Minibinder design against a Candidatus Egerieicola peptidyl-prolyl cis-trans isomerase

Target sequence: MGEFRVRFFPEVAPLAVENFKQLATSGRYNNTIFFRVINNFMIQGGDTTNTGSGFDSFNGGTFADEFSEQALNLRGALCMANQGTPNTNGCQFYVVQAPQEALVSNIWTQLREKMDRVYPDAIKVLYQTYGGCPWLDFSYTVFGQVYEGMDVVDAIAAVPTNEQDKPDTDVVVQSVTLSTYTAATDPAATSSTASTESAVTPAA

Starting binder sequence: MSTREEIIAAFARVIRRLDAFPGLSERERRIFLELLRAVSPDARQIELVGLQFFRIFPGDPESEGVEVVRFRVAPKGERLN

The two are predicted to dock like this:
Amino acid sequence: MGEFRVRFFPEVAPLAVENFKQLATSGRYNNTIFFRVINNFMIQGGDTTNTGSGFDSFNGGTFADEFSEQALNLRGALCMANQGTPNTNGCQFYVVQAPQEALVSNIWTQLREKMDRVYPDAIKVLYQTYGGCPWLDFSYTVFGQVYEGMDVVDAIAAVPTNEQDKPDTDVVVQSVTLSTYTAATDPAATSSTASTESAVTPAA
Amino acid sequence: MSTREEIIAAFARVIRRLDAFPGLSERERRIFLELLRAVSPDARQIELVGLQFFRIFPGDPESEGVEVVRFRVAPKGERLN
């Protein structure tokens, strides 16, 4: 598979960020699996028991939701899974993989009618341009965003799975390593500056 | 909702950040400017659109020093280099 890299949003989801960091640095995510993957939707992992049933946060039990209009389920969002009721965040997380082609044509009507949710037009255009899962907004805490390696996320989402959406061959999280972002160490920023300007401009 | 002064300030902040953002192509910049023009005049929505846009692209200057995480992932029985 490969590597992917996520930046955190501690300003909007400090509890989720701290919980994730503590689970990662204590090694609790090492050798876990993406136990549920659905192509054109998301990849889900972070069950420290590897059963699909582990729910405990780092400190044990659950913690509060941290919803923000500043942190939406756009493609590449890192989000807390929960137990289907408010304030039931624990150890499990998902990464939004859904491309823009996965949005159903009447999604905004469905959100208005079924969830009483109306989005600003610019946000609708962001989802329609870059993809994501707007029906998950304000129901699952968003605490980060993939900034490098979305091709790896796509590859994970596309693996063969059984009837419970579990990969036929385990997709193993070998490590989750914390660091501090700098542009000098971000391959995408370096490659994008040199590569993208040359390649993209002539093709337009 | 928003005063004219608040709207002007929000645009100015987003445009300054856009101009300082080293990783954007000219095409991506034009797409973003079109998104800003489509936003109803609401300072909060202008800031929100800017925030979401800059989070998607690498090299955002405001991301310096932010904590990040690297996932290394392989099929069972395989190792990454």
């Amino acid at each position: 598979m490969g590597e992917f890299r996520v930046r955190f949003f501690p300003e909007v989801a400090p509890l989720a960020v701290e919980n994730f960091k503590q689970l990662a640095t204590s090694g609790r995510y090492n050798n876990t699996i993406f136990f549920r993957v659905i192509n054109n939707f998301m990849i889900q992992g972070g069950d420290t028991t590897n059963t699909g049933s582990g729910f405990d946060s780092f400190n044990g039990g659950t913690f509060a939701d941290e919803f923000s209009e500043q942190a939406l389920n756009l493609r590449g969002a890192l989000c807390m899974a929960n137990q289907g009721t408010p304030n039931t965040n624990g150890c499990q997380f998902y990464v939004v993989q859904a491309p823009q082609e996965a949005l159903v044509s009447n999604i905004w009507t469905q959100l208005r009618e079924k969830m009483d949710r109306v989005y600003p037009d610019a946000i609708k255009v962001l989802y329609q341009t870059y993809g994501g899962c707007p029906w998950l907004d304000f129901s699952y805490t968003v605490f980060g965003q993939v900034y490098e390696g979305m091709d790896v996320v796509d590859a994970i989402a596309a693996v063969p799975t059984n009837e419970q959406d579990k990969p036929d061959t385990d997709v193993v999280v070998q490590s989750v390593t914390l660091s501090t972002y700098t542009a000098a160490t971000d391959p995408a920023a370096t490659s994008s500056t040199a590569s993208t300007e040359s390649a993209v401009t002539p093709a337009a | 909702m928003s005063t004219r002064e608040e709207i002007i300030a929000a645009f100015a902040r987003v445009i300054r950040r856009l101009d300082a953002f080293p990783g954007l192509s000219e095409r991506e910049r034009r797409i973003f400017l079109e998104l800003l023009r489509a936003v109803s005049p609401d300072a909060r929505q202008i800031e929100l659109v800017g925030l979401q846009f800059f989070r998607i692209f690498p090299g955002d200057p405001e991301s310096e020093g932010v904590e990040v995480v690297r996932f290394r992932v392989a099929p069972k029985g395989e190792r990454l280099n």

All structures and binding effects described here came from computational prediction, and none was measured.

The first step made the substitution L35Y in the binder's second helix, where leucine had rested against target V125. Predicted binding showed essentially no change, and the starting design remained the parent sequence. The tyrosine lay against target P120 and A122 instead, apparently trading one modest contact surface for another.

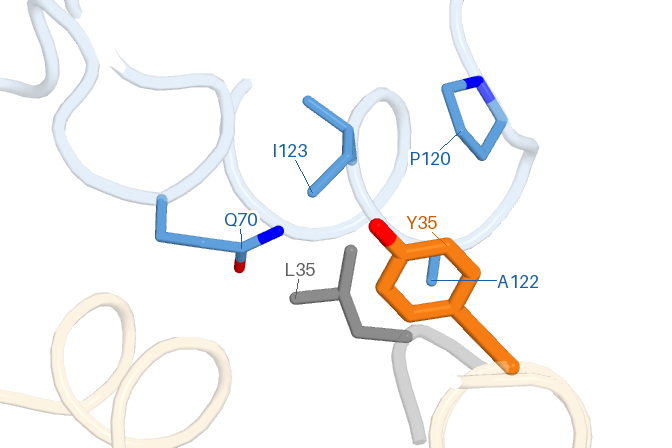
L35Y near target Q70, P120, A122 and I123, with the old binder laid onto the new pose, the old side chain gray, the new one orange and target residues blue. Only one of the repeated predictions is pictured each time, with dashes for its possible hydrogen bonds; the text follows the consensus of the predictions, so the two can differ.

V66E changed a residue in the binder's strand whose backbone hydrogen-bonded to target Y181. It produced tighter predicted binding and was carried forward. The glutamate kept that bond and added a salt bridge to target R7, which binder F54 and R55 now also contacted. Pairing an acid with this arginine probably explained the gain.

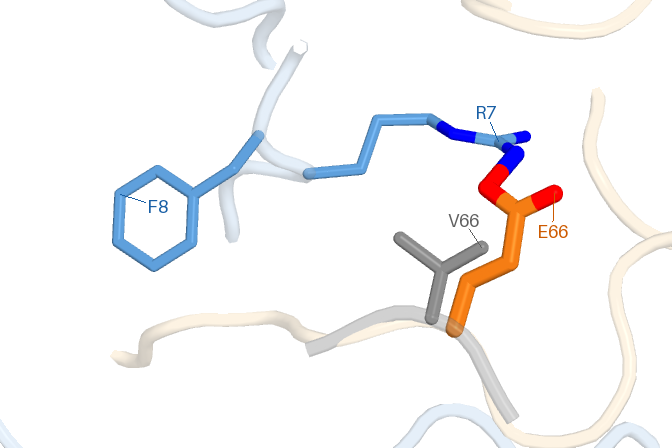
V66E beside target R7 and F8.

F54M replaced a third-helix residue whose backbone hydrogen-bonded to target R7. With it in place, the modelled binder bound worse, and the parent sequence stayed. Methionine only grazed R7, and binder L35 lost contact with target T129 and Y130. The phenyl ring may have helped position the binder's helices.

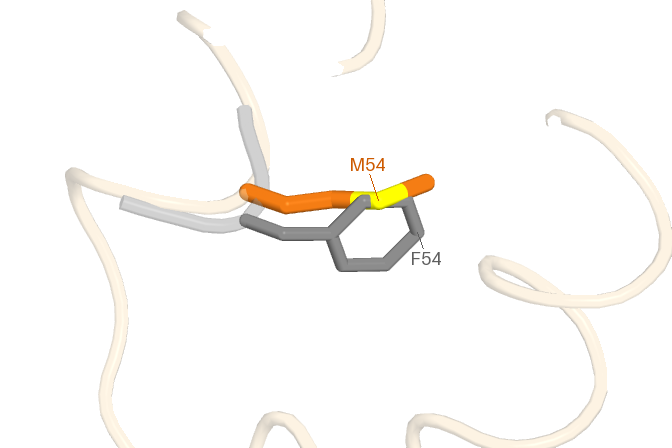
F54M, with no target residue close enough to be drawn.

The next step combined E64K and V68F. Loop residue E64 had touched target T182 and hydrogen-bonded to the A183 backbone, while strand residue V68 sat among target V6, R7, Y147 and S179 to Y181. With both installed, the binder was predicted to be inferior, and they were dropped. K64 made no lasting contact, and F68 exchanged V6 and R7 for R5. Either the lost loop contact or the bulkier ring could have been responsible.

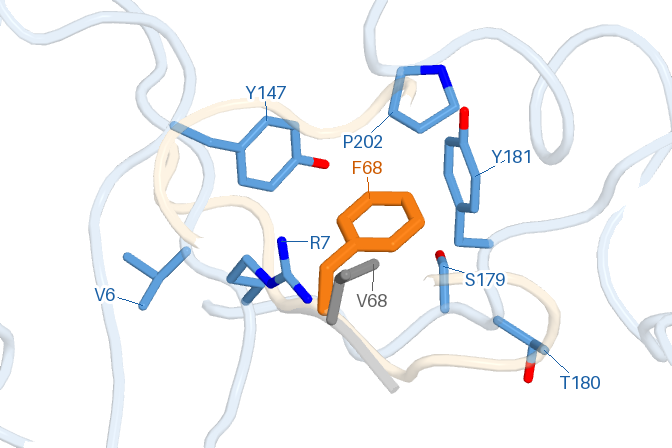
V68F among target V6, R7, Y147, S179, T180 and Y181.

L35Y was then paired with R55I. L35 now touched target V125, T129 and Y130, while R55, in the third helix, lay against target R7, F9 and Q145 and hydrogen-bonded to the Q70 backbone. The prediction was a large regression from the parent sequence, which stayed. Y35 had no persistent contact, and I55 kept the packing but lost the hydrogen bond. L35Y had been neutral earlier, which pointed to R55I, though the background differed.

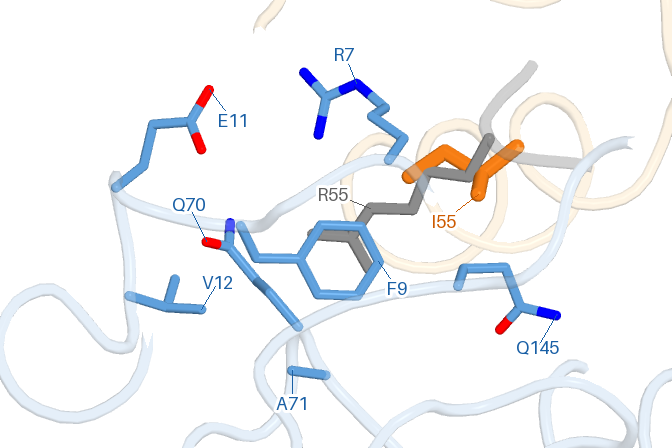
R55I near target R7, F9, Q70 and Q145.

R55L changed the same arginine alone, with its contacts to target R7, F9, Q70 and Q145. It produced much weaker predicted binding and was discarded. The binder settled differently on the target, with leucine only brushing R7. A shorter, nonpolar side chain could not donate a hydrogen bond to Q70, which may have been an anchor for the helix.

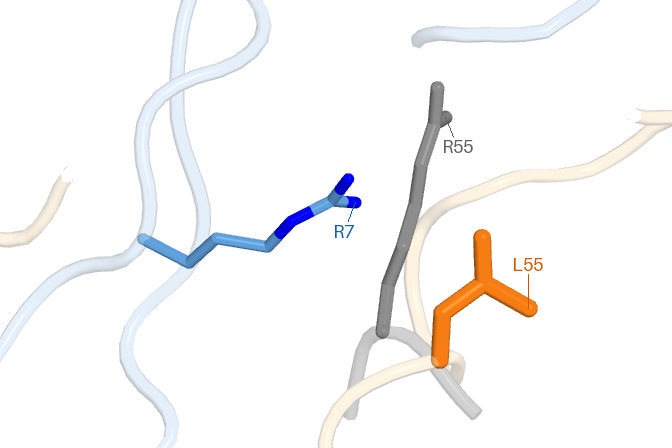
R55L near target R7, with the old binder laid onto the new pose.

F54E put an acid at the helix position whose backbone bonded to target R7. The modelled binder bound far worse, and the parent sequence was kept. Glutamate hardly reached R7 despite their opposite charges, and binder L35 again lost target T129 and Y130. As with methionine, the cost may have come from losing the ring's structural support.

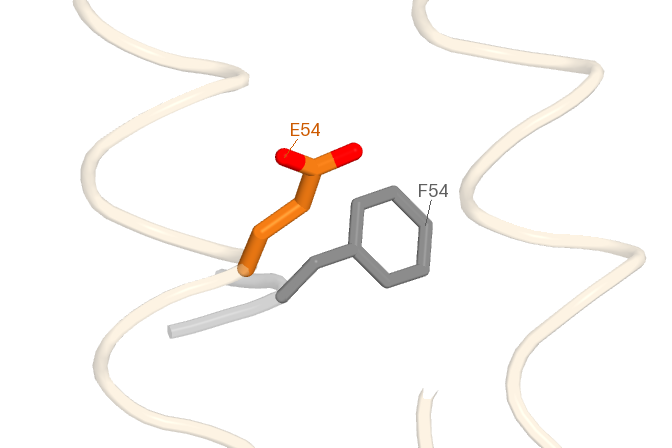
F54E, with no target residue near enough to be drawn.

E67R and F71Y were made together in the strand. E67 had a salt bridge with target K21 and a backbone bond to F8, while F71 sat among target F4, V6, F20, F93 and V176. The resulting binder was predicted to be greatly inferior and was set aside. R67 traded the K21 bridge for one with target E11, and Y71 kept its neighbours and added F34. Burying a hydroxyl among hydrophobic residues may have been costly, as may the charge reversal, but the two were not separated.

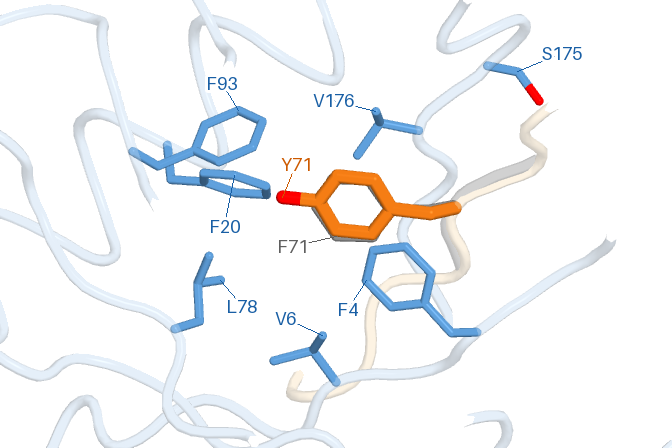
F71Y among target F4, V6, F20, F93 and V176.

R72M and E78Q came next. Strand residue R72 had a salt bridge with target E3 and backbone bonds to Q174 and S175, and loop residue E78 bonded to Q174 through its backbone. The pair was a predicted improvement and became the parent sequence. Both positions kept their backbone bonds, M72 lay against E3, and binder R70 took over the salt bridge. That handover may have made R72 dispensable, but it did not clearly explain the gain.

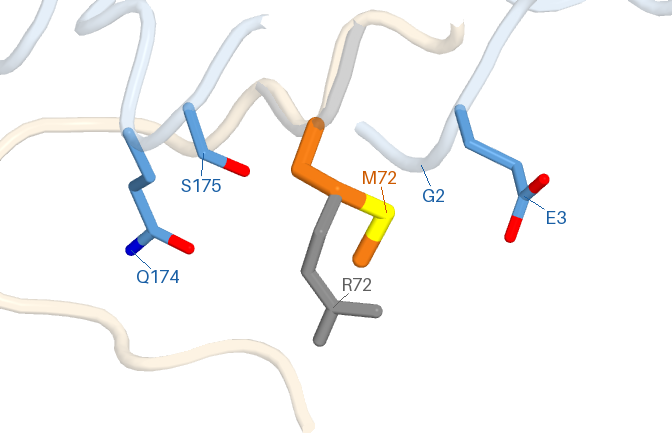
R72M beside target G2, E3, Q174 and S175.

G23M and R55F combined a loop position that had no regular target contact with the arginine touching target R7, F9 and Q70. They produced much weaker predicted binding and were rejected. M23 also stayed clear of the target, F55 lay against target Y130 and Q145, and the binder changed its placement. Losing the Q70 bond was again a plausible cause, although replacing a flexible glycine could have contributed.

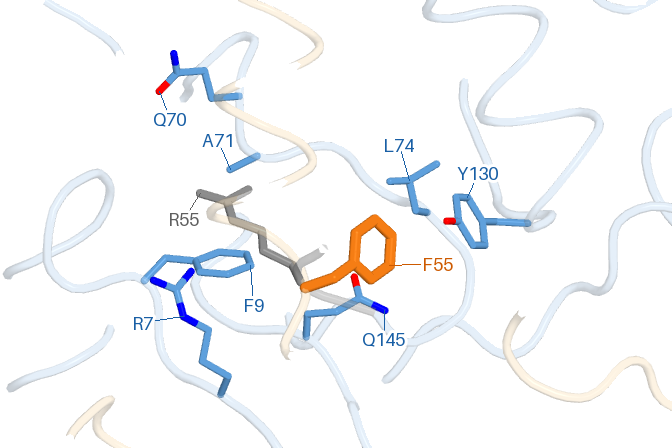
R55F near target R7, F9, Q70, Y130 and Q145.

S25P and F54H followed. Loop residue S25 had no stable target contact, and F54 only skimmed target R7 in this parent sequence. With both in place, the modelled binder bound far worse, and neither was retained. P25 remained away from the target, while H54 made a backbone bond to R7, so that bond was evidently not enough. The more polar ring or the proline may have disturbed the binder's fold, though the contacts did not settle this.

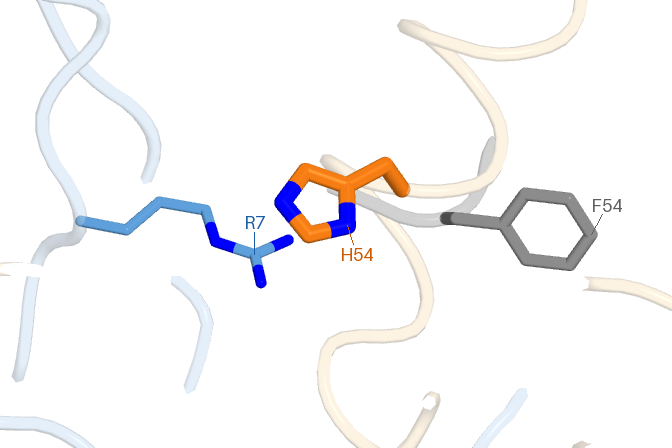
F54H beside target R7.

M72R restored arginine where methionine had rested on target E3. The binder was predicted to be roughly equivalent, and the parent sequence kept M72. R72 regained the E3 salt bridge as binder R70 gave it up, so either arginine seemed able to serve. Since Q78 was still present, this suggested that E78Q had supplied most of the earlier gain.

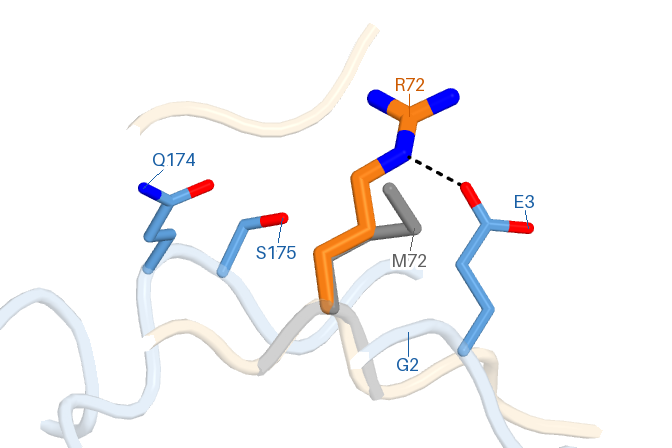
M72R beside target G2, E3, Q174 and S175.

R55E was combined with E66N. R55 had contacted target R7, F9 and the Q70 backbone, while E66 showed only its backbone bond to target Y181 in this model. The prediction was a large regression, and the parent sequence stood. E55 formed a salt bridge with R7 but lost F9 and Q70, and N66 touched R7 while keeping its backbone bond. The new bridge apparently could not make up for removing both the arginine and the acid at 66.

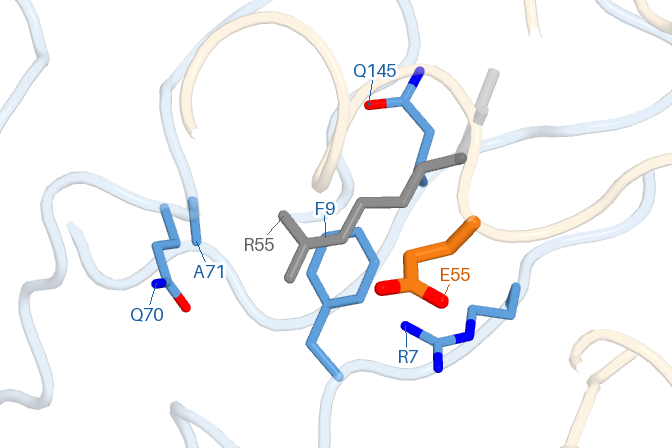
R55E near target R7, F9, Q70 and Q145.

R55Q alone put a neutral, polar side chain in place of the arginine bonded to the target Q70 backbone. It produced much weaker predicted binding and was not kept. Glutamine touched target F9 and hydrogen-bonded to Q145, but lost R7 and Q70. Every replacement at 55 had lost the Q70 bond, suggesting that the site needed arginine's reach and charged, hydrogen-bonding tip.

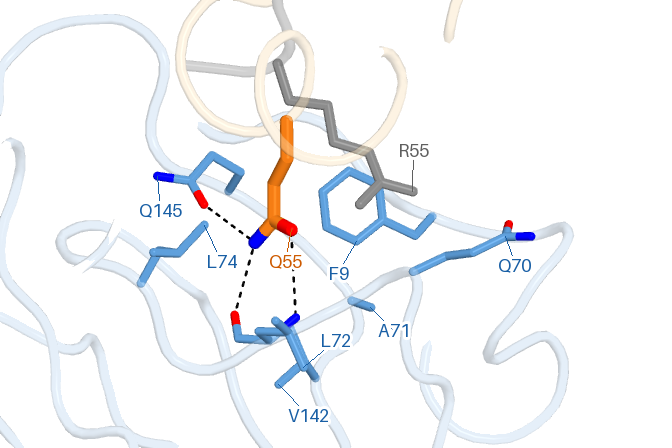
R55Q near target F9, Q70, A71 and Q145.

A38E changed a second-helix alanine that sat against target A122. The modelled binder bound worse, and the alanine stayed. Glutamate lost that contact and made only glancing contact with target V125. A long, charged side chain probably suited this small nonpolar patch poorly.

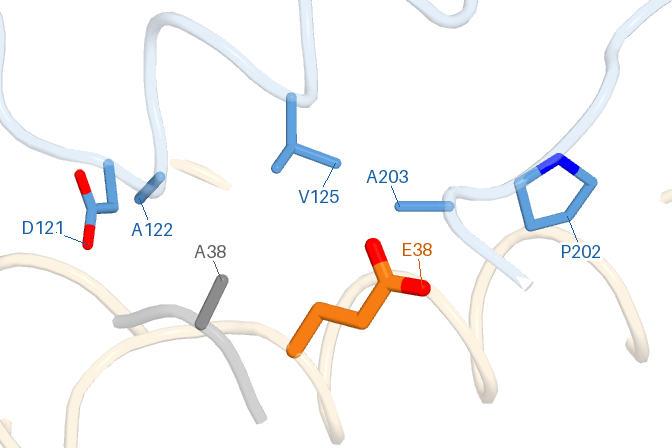
A38E near target D121, A122 and V125.

F71L altered the strand residue nestled among target F4, V6, F20, F93 and V176. The binder was predicted to be inferior, so the parent sequence was retained. Leucine kept the backbone bond to F4 but no longer reached V6 or F20. It was probably too small to fill the pocket.

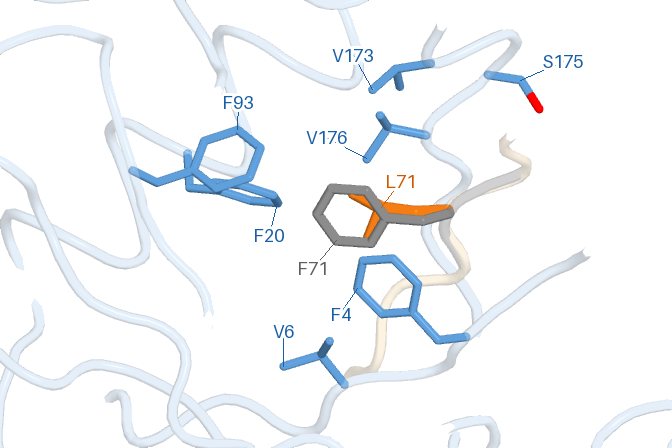
F71L among target F4, V6, F20, F93 and V176.

E64D and V68I were conservative substitutions, the first at the loop contact with target T182 and A183, the second at the strand site beside target V6, R7, Y147 and S179 to Y181. Together they were a large predicted regression and were dropped. Both residues kept their partners, although binder R55 lost its packing against target R7 and binder D60 its bond to Y181. These changes did little to explain so large an effect, and neither substitution could be singled out.

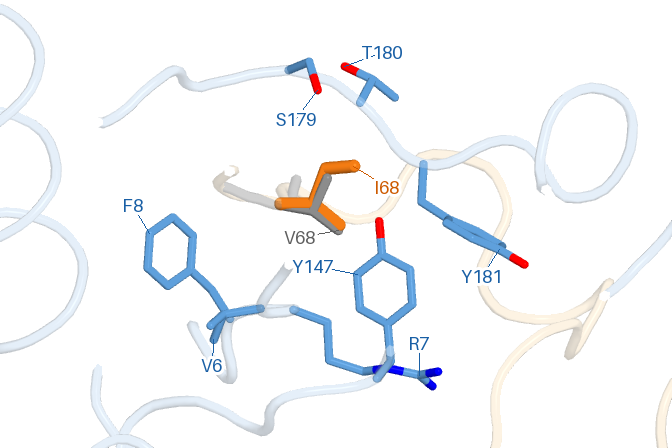
V68I among target V6, R7, Y147, S179, T180 and Y181.

Q52Y replaced a third-helix glutamine that hydrogen-bonded to the target Q70 backbone and touched L74 and L126. It produced tighter predicted binding and was carried forward. Tyrosine hydrogen-bonded to the backbone of target E69, A71 and L72, and lay against Q70, L72, L74, I123 and L126. Its ring probably filled the hydrophobic recess better while its hydroxyl satisfied the loop's backbone.

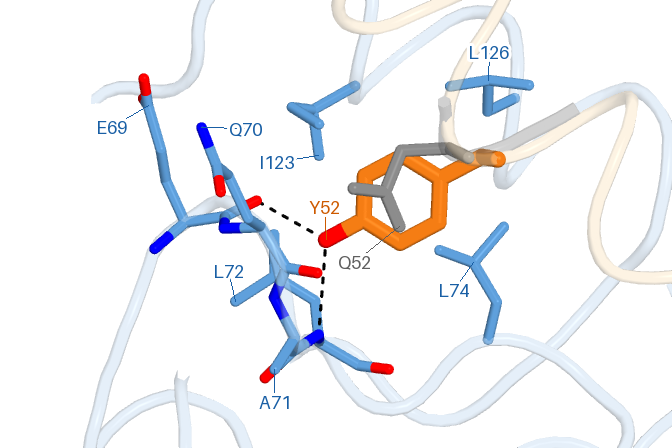
Q52Y among target E69, Q70, A71, L72, L74, I123 and L126.

The best design carried Q52Y, V66E, R72M and E78Q. It was predicted to bind far better than the starting design, and its interface was modelled with confidence.

Final binder sequence: MSTREEIIAAFARVIRRLDAFPGLSERERRIFLELLRAVSPDARQIELVGLYFFRIFPGDPESEGEEVVRFMVAPKGQRLN

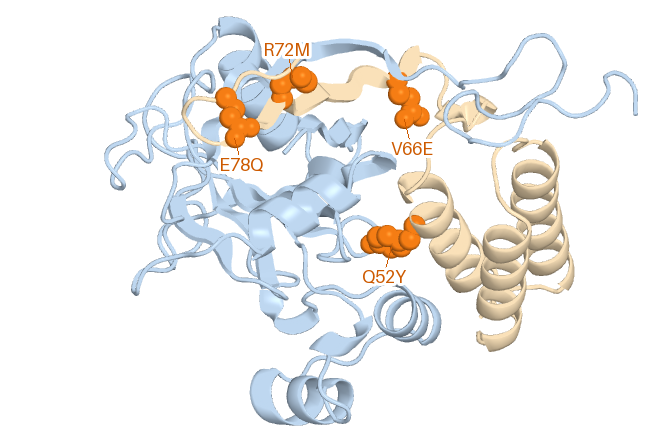
The whole final complex, with the target pale blue, the binder pale orange and the side chains that differ from the start as orange spheres.

The predictions favored a binder whose strand, from about 65 to 74, paired through its backbone with target strands near both ends of the chain, while its third helix covered the target loop from E69 to L74. On the strand, they favored an acid at 66 near target R7, phenylalanine at 71 in the hydrophobic pocket, and an arginine at 70 or 72 for target E3. V69 and V73 supplied further nonpolar contacts but were never varied. On the helix, they favored tyrosine at 52, phenylalanine at 54 and especially arginine at 55, reaching the target Q70 backbone. Small, nonpolar A38 was preferred beside target A122 and V125, and neutral glutamine was tentatively preferred at 78.

The predictions argued against replacing R55 or F54, shrinking F71 or putting an acid at 38. They also supported keeping E64, E67 and V68, though these were changed only in paired substitutions. A new salt bridge did not by itself signal better predicted binding when it came at the expense of established contacts.